# An antibody Fv against SpoVG

The starting design is an antibody Fv that sits across a helix and a nearby loop of its target, the bacterial putative septation protein SpoVG. All structures and binding effects described here are computed, and none has been measured.

Target: MQVTEVRIRKVGQDGSKMKAVCSVTFDNVFVVHDIKVVEGERGLFVAMPSRRTPAGEFRDIAHPITSDARQTIQEAILKAYQEME

Starting design: VH: EVKLEESGGGLVQPGGSMKLSCVASGFTSSFYRMNWVRQSPEKGLEWVAEIWIQLKKDVTYYAESVKGRFTISSDKSKRSVYLQMNNLRAEDTGIYFCSLEVSFDDYWGQGTLVTVSS VL: QAVVTQESALTTSPGETVTLTCRSSTGAVISPDGVNWVQEKPDHLFTGLIGGASIRTPGVPARFSGSLIGDKAALTITGAQTDDEAIYFCALWLSKQWVFGGGTKLTVL

The two are predicted to dock like this:
């Protein structure tokens, strides 16, 4: 599984933890929207799209299930984000 | 397979200096964090320093007990992190572990013993 | 100066479910990106278990899971095994530093 495209935009609210929203295309055939770059307590991390459950918890609607996939997604998104600076 | 190996520990007198090294292998990300954590009977586990390695500017953090005395640095081409320890004190004695965090995966080395004693 | 509090000791039996907890003395909201769980076995053998509050490191058995419950981080072992007898540390990222708890000694009888 390879990331073949990242489309990313900064989101511009002052003081907001959410810094960017992106979409990622895999193998030129599948796209995931609404992936976020978030400023956490320890710096930037990638948050997968999620939906609030009726119980008020958040559940990812798409997520990597292997460490290699998680690292591949993080690498592509954080590279794209830092190149915008 | 991710592997970490610390080196550089030993016996040093109070006020002395020592440099620890940690080599990490088995991962390919450009975005990762490396930490030094020490263990002693008196204090248990105590975090020492972190370096957040990125494409442009790395970010470093230090425990208050070591600020101004210890410096964490990296050689990205060697996947290595270093801890330069200056003005060492008896309370710096312990086993120093290197850890690697990459995309929330957390890996630990075997530790290297530092003894600060006259 | 923040203190991270864990149970000092817990006892369980093979096949039981046990939950270890971790909280900050400051009562600060625990951010998921700032929670790690680490296992120590003799002699000073440390294995990272959970990062990001809930992400298992490769090679960690699926019976280990991490979560946030209220103002606490939790490590749950579902179906404990005798080989799970160890000391379990949590670390919380608080005010730009990691703070380790005192560790929980888990006994499996």
């Amino acid at each position: 599984m390879q990331v073949t495209e990242v489309r990313i935009r900064k989101v511009g609210q002052d003081g907001s933890k959410m810094k960017a929203v992106c979409s990622v295309t895999f193998d030129n055939v599948f796209v995931v929207h609404d992936i976020k770059v978030v400023e956490g307590e320890r710096g930037l991390f990638v948050a997968m799209p999620s939906r609030r459950t009726p119980a008020g918890e958040f559940r990812d609607i798409a997520h990597p299930i292997t460490s290699d996939a998680r690292q591949t997604i993080q690498e592509a998104i954080l590279k794209a984000y830092q190149e915008m600076e | 397979e991710v592997k970490l190996e610390e080196s550089g520990g030993g016996l040093v007198q109070p006020g002395g200096s020592m440099k620890l090294s940690c080599v990490a292998s088995g991962f390919t990300s450009s975005f990762y964090r490396m930490n030094w954590v020490r263990q002693s009977p008196e204090k248990g586990l105590e975090w020492v320093a972190e370096i957040w390695i990125q494409l442009k500017k790395d970010v470093t953090y230090y425990a208050e007990s070591v600020k101004g005395r210890f410096t964490i640095s990296s050689d990205k081409s060697k996947r290595s992190v270093y801890l330069q320890m200056n003005n060492l004190r008896a309370e710096d004695t312990g086993i120093y572990f290197c850890s690697l965090e990459v995309s929330f995966d957390d890996y630990w080395g075997q530790g290297t013993l530092v003894t600060v004693s006259s | 100066q923040a203190v991270v509090t864990q149970e000092s000791a817990l006892t369980t039996s093979p096949g039981e479910t046990v939950t270890l907890t971790c909280r900050s003395s400051t009562g600060a909201v625990i951010s998921p990106d700032g929670v790690n769980w680490v296992q120590e076995k003799p002699d000073h053998l440390f294995t990272g278990l959970i990062g990001g509050a809930s992400i298992r490191t490769p090679g960690v058995p699926a019976r280990f899971s991490g979560s946030l419950i209220g103002d606490k981080a939790a490590l749950t072992i579902t179906g404990a095994q005798t080989d799970d007898e160890a000391i379990y540390f949590c670390a919380l990222w608080l005010s730009k530093q990691w703070v380790f708890g005192g560790g929980t000694k888990l006994t499996v009888l």

Binder residues carry H: or L: for the heavy or light chain and are numbered sequentially along each; target residues have no prefix. CDR-H1, H2 and H3 line the helix from S67 to Q82. Both chains surround the loop at R42, which forms salt bridges with H:E50 and H:E101. Each candidate is made from the incumbent, the best design so far, and compared with it.

## The loop and the helix

Candidate 1 combines H:S29→N with L:D33→E and is predicted to stabilize the complex. H:N29 rests against E75 where serine made a hydrogen bond. In CDR-L1, the longer glutamate keeps a bond to the E41 backbone but loses those to R42, while H:D105 gains one to Q71. These mixed changes do not clearly explain the gain. Both mutations carry forward.

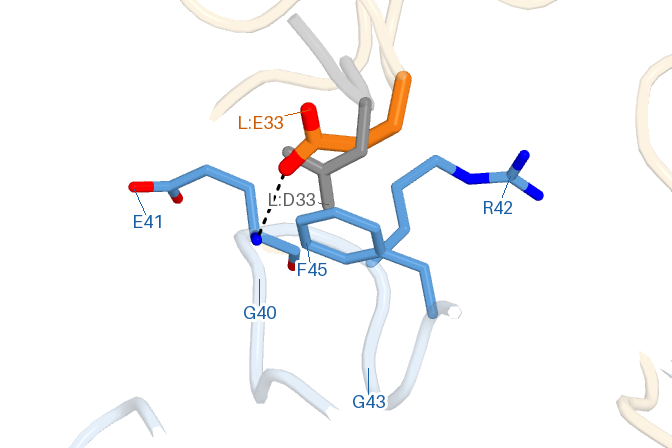
L:D33→E beside E41, R42 and F45, with the old side chain gray, the new one orange and target residues blue. These views use one predicted model apiece and draw its polar contacts as dashes; the text goes by what most predictions agree on, which may be fewer bonds.

Candidate 2, H:S103→Y with H:D105→W, scores far below the incumbent. Tyrosine reaches E75 but gives up serine's hydrogen bonds to R70 and Q74. Tryptophan replaces a salt bridge to R70 and bonds to S67 and Q71 with packing alone. Bulk seems a poor substitute for polar partners here.

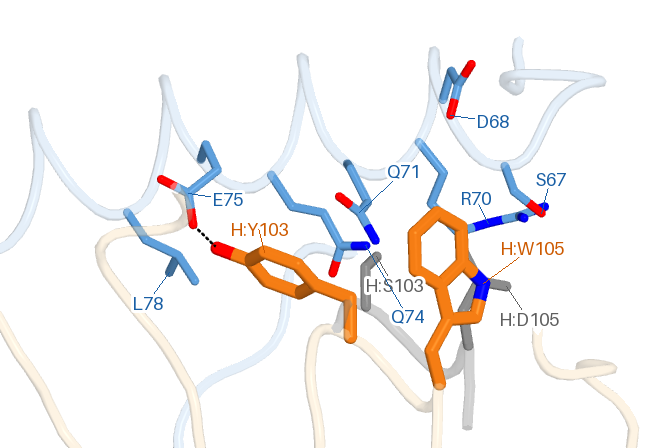
H:S103→Y and H:D105→W near S67, R70, Q71 and E75.

Candidate 3 brings together H:E50→F, H:V102→D and H:S103→T, and is predicted to destabilize the complex strongly. Phenylalanine touches R42 but cannot pair with its charge, and threonine loses serine's hydrogen bonds. A new bond from H:D102 to Q71 apparently cannot compensate.

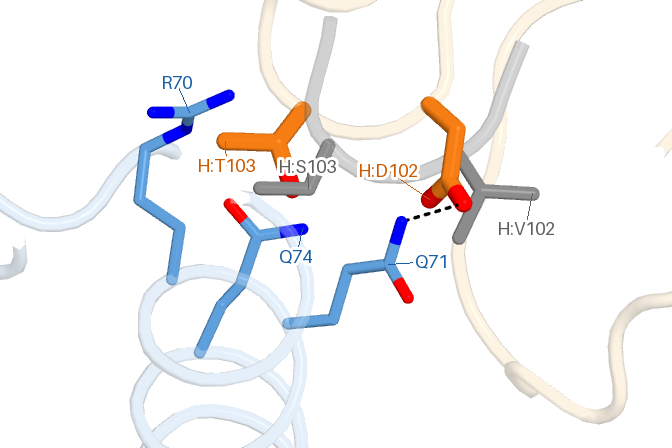
H:S103→T and H:V102→D beside R70, Q71 and Q74.

With H:F31→V and L:S31→Y, candidate 4 scores well below the incumbent. The phenylalanine lies across E75, L78, K79 and Q82, whereas valine packs only against L78. Tyrosine simply keeps the contact with E41, so reduced helix coverage is the likelier cause.

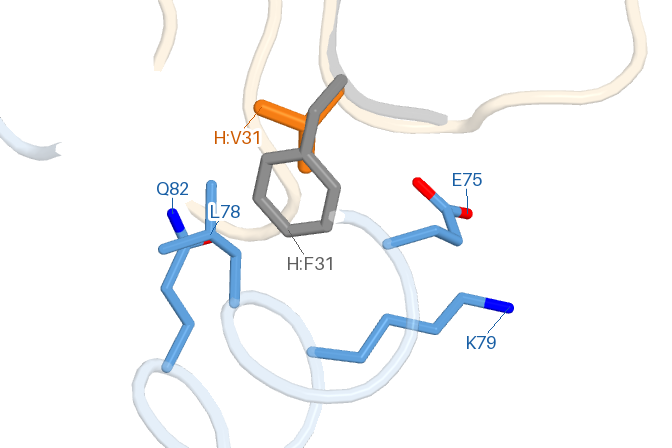
H:F31→V facing E75, L78, K79 and Q82.

## Around R42 and R70

Candidate 5 carries H:E50→P and L:I55→V, and scores far lower. It cannot be placed reliably on the target, so its contacts are unknown. Proline removes an acid that pairs with R42 and may distort the backbone; the replaced isoleucine only grazes R70.

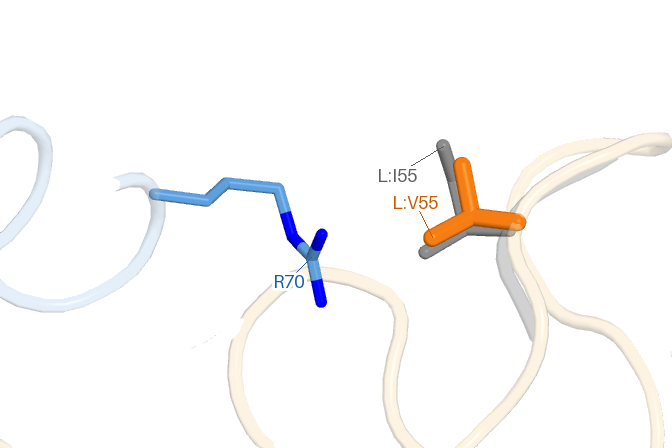
L:I55→V near R70, with the variant laid onto the incumbent's pose.

In candidate 6, H:W52→Y and H:S103→D are predicted to destabilize the complex. Tyrosine loses tryptophan's close fit against G43 and L44. Aspartate gains a salt bridge to R70 but drops the hydrogen bond to Q74, so an added charge pair need not bring a net gain.

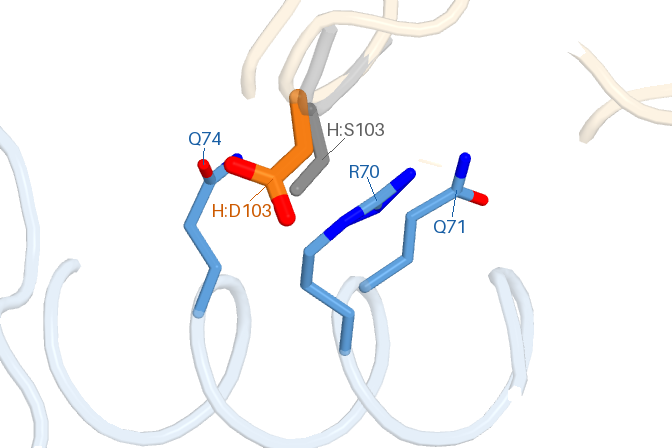
H:S103→D among R70, Q71 and Q74.

Candidate 7 introduces H:R33→H, H:F104→W and L:I55→L, and scores above the incumbent. Histidine removes a positive charge beside R42, keeps the bond to its backbone and adds one to its side chain. Tryptophan reaches F45, and leucine settles against R70. Less repulsion and fuller packing could both contribute, and all three mutations are kept.

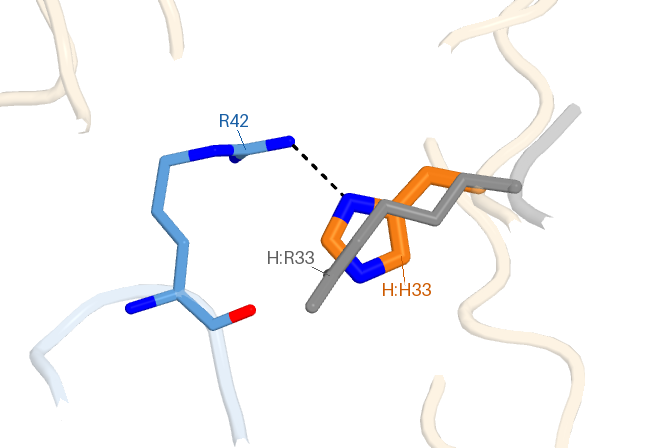
H:R33→H next to R42.

## Along the helix and its ends

Candidate 8, H:K56→D with H:D105→E, is predicted to be strongly destabilizing. The lysine's contacts with Q82 and E85 disappear, and H:E105 finds no lasting partner where aspartate held S67, R70 and Q71. The whole Fv sits differently, so these losses cannot be read as purely local effects.

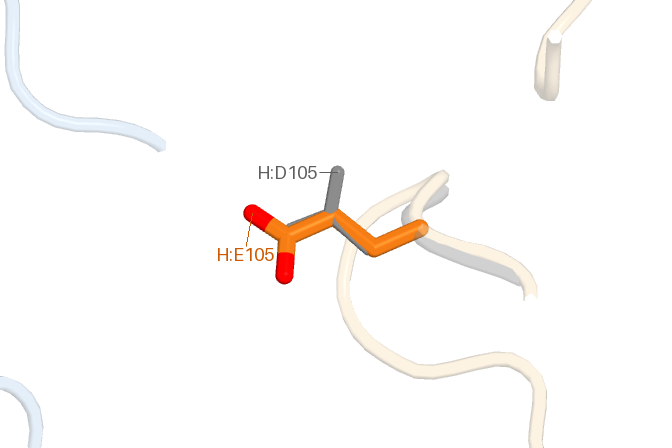
H:D105→E, with the old binder laid onto the new pose and no target residue close enough to draw.

Candidate 9 pairs H:N29→S with L:P32→R and is predicted to stabilize the complex. The restored serine bonds to E75 in place of asparagine's bond to the Q71 backbone, and H:K56 gains a salt bridge to E85. Neither residue at L:32 touches the target consistently, leaving its role unclear. This becomes the incumbent.

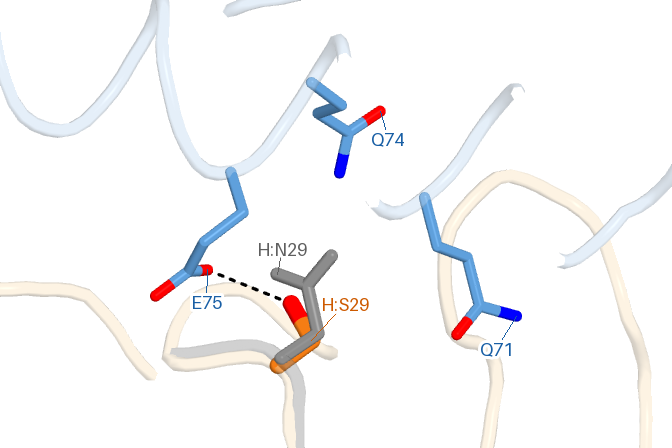
H:N29→S near Q71, Q74 and E75.

Candidate 10, with H:S29→G, L:G34→A and L:P58→L, scores lower. Glycine has no side chain to bond with E75, a plausible cost. Alanine only brushes the loop, and leucine meets S67 as proline does. Elsewhere, L:E33 comes close to the like-charged E41.

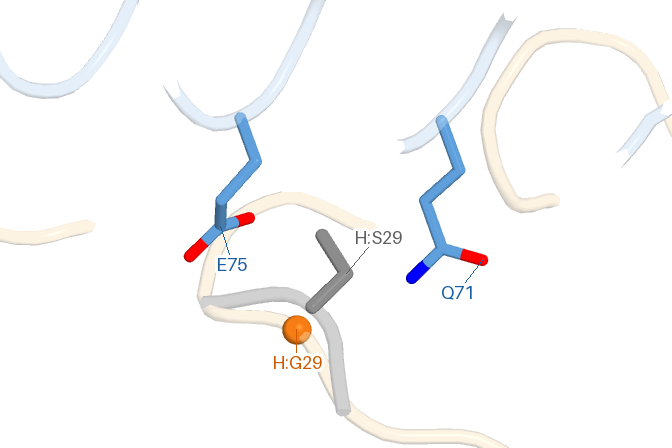
H:S29→G beside Q71 and E75.

## The R42 pocket and CDR-H3

A large destabilization is predicted for candidate 11, which carries H:H33→R, H:E101→W and L:L55→Y. Arginine returns a positive charge to the vicinity of R42 just as tryptophan removes a salt bridge to it. Tyrosine still contacts R70, so the pocket's charge balance is the more evident suspect.

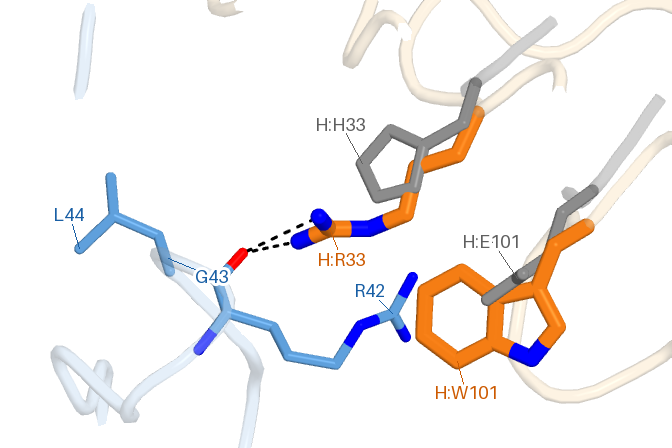
H:H33→R and H:E101→W around R42, G43 and L44.

Candidate 12 combines H:S103→M, H:W104→L and L:E33→F, and scores below the incumbent. Methionine keeps the backbone bond to R70 but loses the side-chain bonds. Leucine loses tryptophan's contacts with F45 and R70. Phenylalanine touches R42 and F45 but cannot replace glutamate's bonds to the loop backbone.

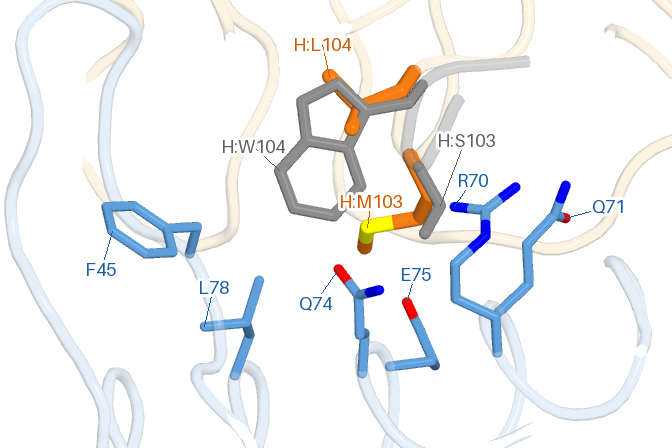
H:S103→M and H:W104→L near F45, R70, Q71 and Q74.

H:V102→Y and L:R56→G put candidate 13 far below the incumbent. Tyrosine adds a hydrogen bond to Q71, and the lost arginine only skims S67, so local contacts explain little. Losses elsewhere, including H:K56 with E85 and L:L55 with R70, suggest an indirect effect.

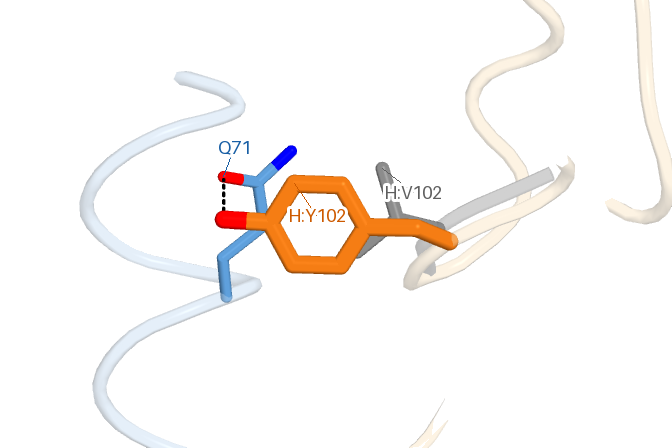
H:V102→Y against Q71.

## Aromatic residues on the helix and loop

Candidate 14 makes the mutations H:S29→F, H:F31→W and H:S103→Y, and is predicted to destabilize the complex markedly. H:F29 cannot bond to E75, and H:W31 covers only L78 and Q82. H:Y103 spreads along the helix but loses serine's side-chain bonds to R70 and Q74. CDR-H2 also loses bonds to Q82 and E85, perhaps because the added bulk shifts the fit.

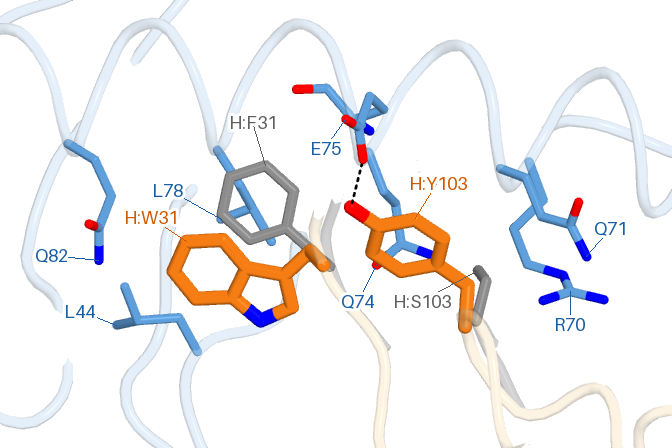
H:S103→Y and H:F31→W along R70, Q74, E75, L78 and Q82.

Candidate 15, H:W52→D with H:E101→Q, scores much lower. Aspartate scarcely reaches R42 and G43, which tryptophan covers. Glutamine reduces a salt bridge with R42 to a hydrogen bond, and H:H33 loses its bond to that side chain. An acid near R42 probably helps only when positioned to pair with it.

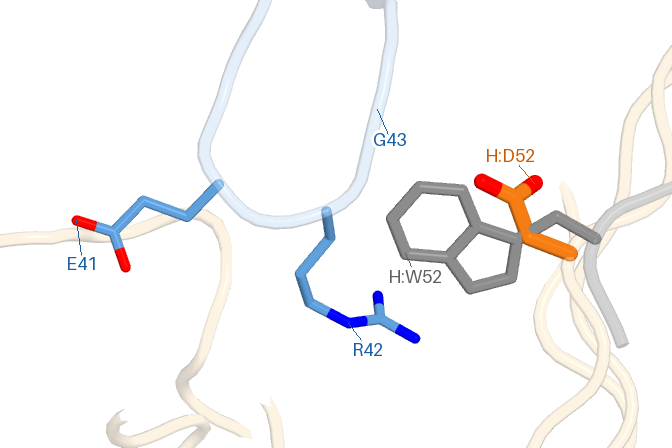
H:W52→D beside E41, R42 and G43.

Candidate 16 carries H:F31→W, H:E50→D and L:L55→Y, and is predicted to be destabilizing. Each position keeps its main contacts, including the salt bridge to R42, and tryptophan adds a bond to Q82. The explanation may lie nearby, where H:W52 stops packing against R42 and H:L55 leaves K79 and Q82.

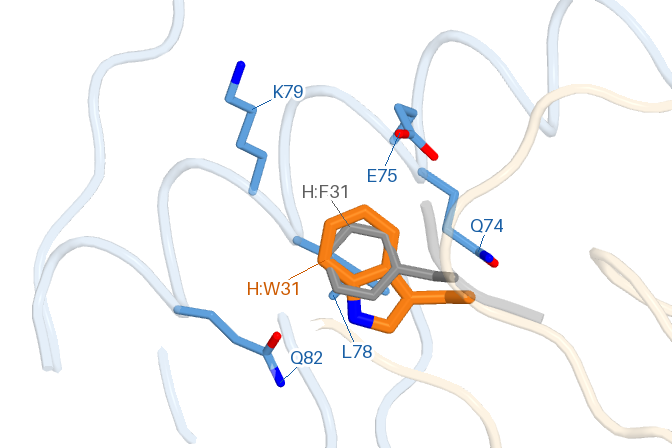
H:F31→W against E75, L78, K79 and Q82.

## What the target asks of a binder

Candidate 9 is the best design overall and scores far above the start. It differs by H:R33→H, H:F104→W, L:P32→R, L:D33→E and L:I55→L.

Final design: VH: EVKLEESGGGLVQPGGSMKLSCVASGFTSSFYHMNWVRQSPEKGLEWVAEIWIQLKKDVTYYAESVKGRFTISSDKSKRSVYLQMNNLRAEDTGIYFCSLEVSWDDYWGQGTLVTVSS VL: QAVVTQESALTTSPGETVTLTCRSSTGAVISREGVNWVQEKPDHLFTGLIGGASLRTPGVPARFSGSLIGDKAALTITGAQTDDEAIYFCALWLSKQWVFGGGTKLTVL

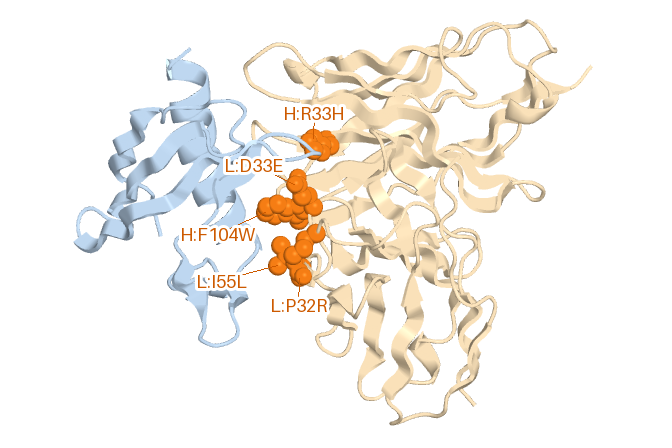
The final complex, with the target pale blue, the binder pale orange and side chains that differ from the start as orange spheres.

Because every candidate changes several residues, preferences at single positions remain inferences. Around R42, the predictions favor glutamates at H:50 and H:101, histidine at H:33 and tryptophan at H:52, with L:E33 bonding to the loop backbone.

Along the helix, they favor small polar residues at H:S29 and H:S30 for E75, at H:S103 for R70 and Q74, and at H:D105 for S67, R70 and Q71. Packing comes from H:F31 across L78 and K79, H:V102 on Q71, H:W104 on F45 and R70, and L:L55 on R70. H:K56 supplies a positive partner for E85.

The predictions argue against placing a positive charge beside R42, removing its acidic partners, shrinking the aromatic contacts or replacing the small polar residues with bulky ones. They favor keeping this arrangement intact over gaining one new contact at its expense.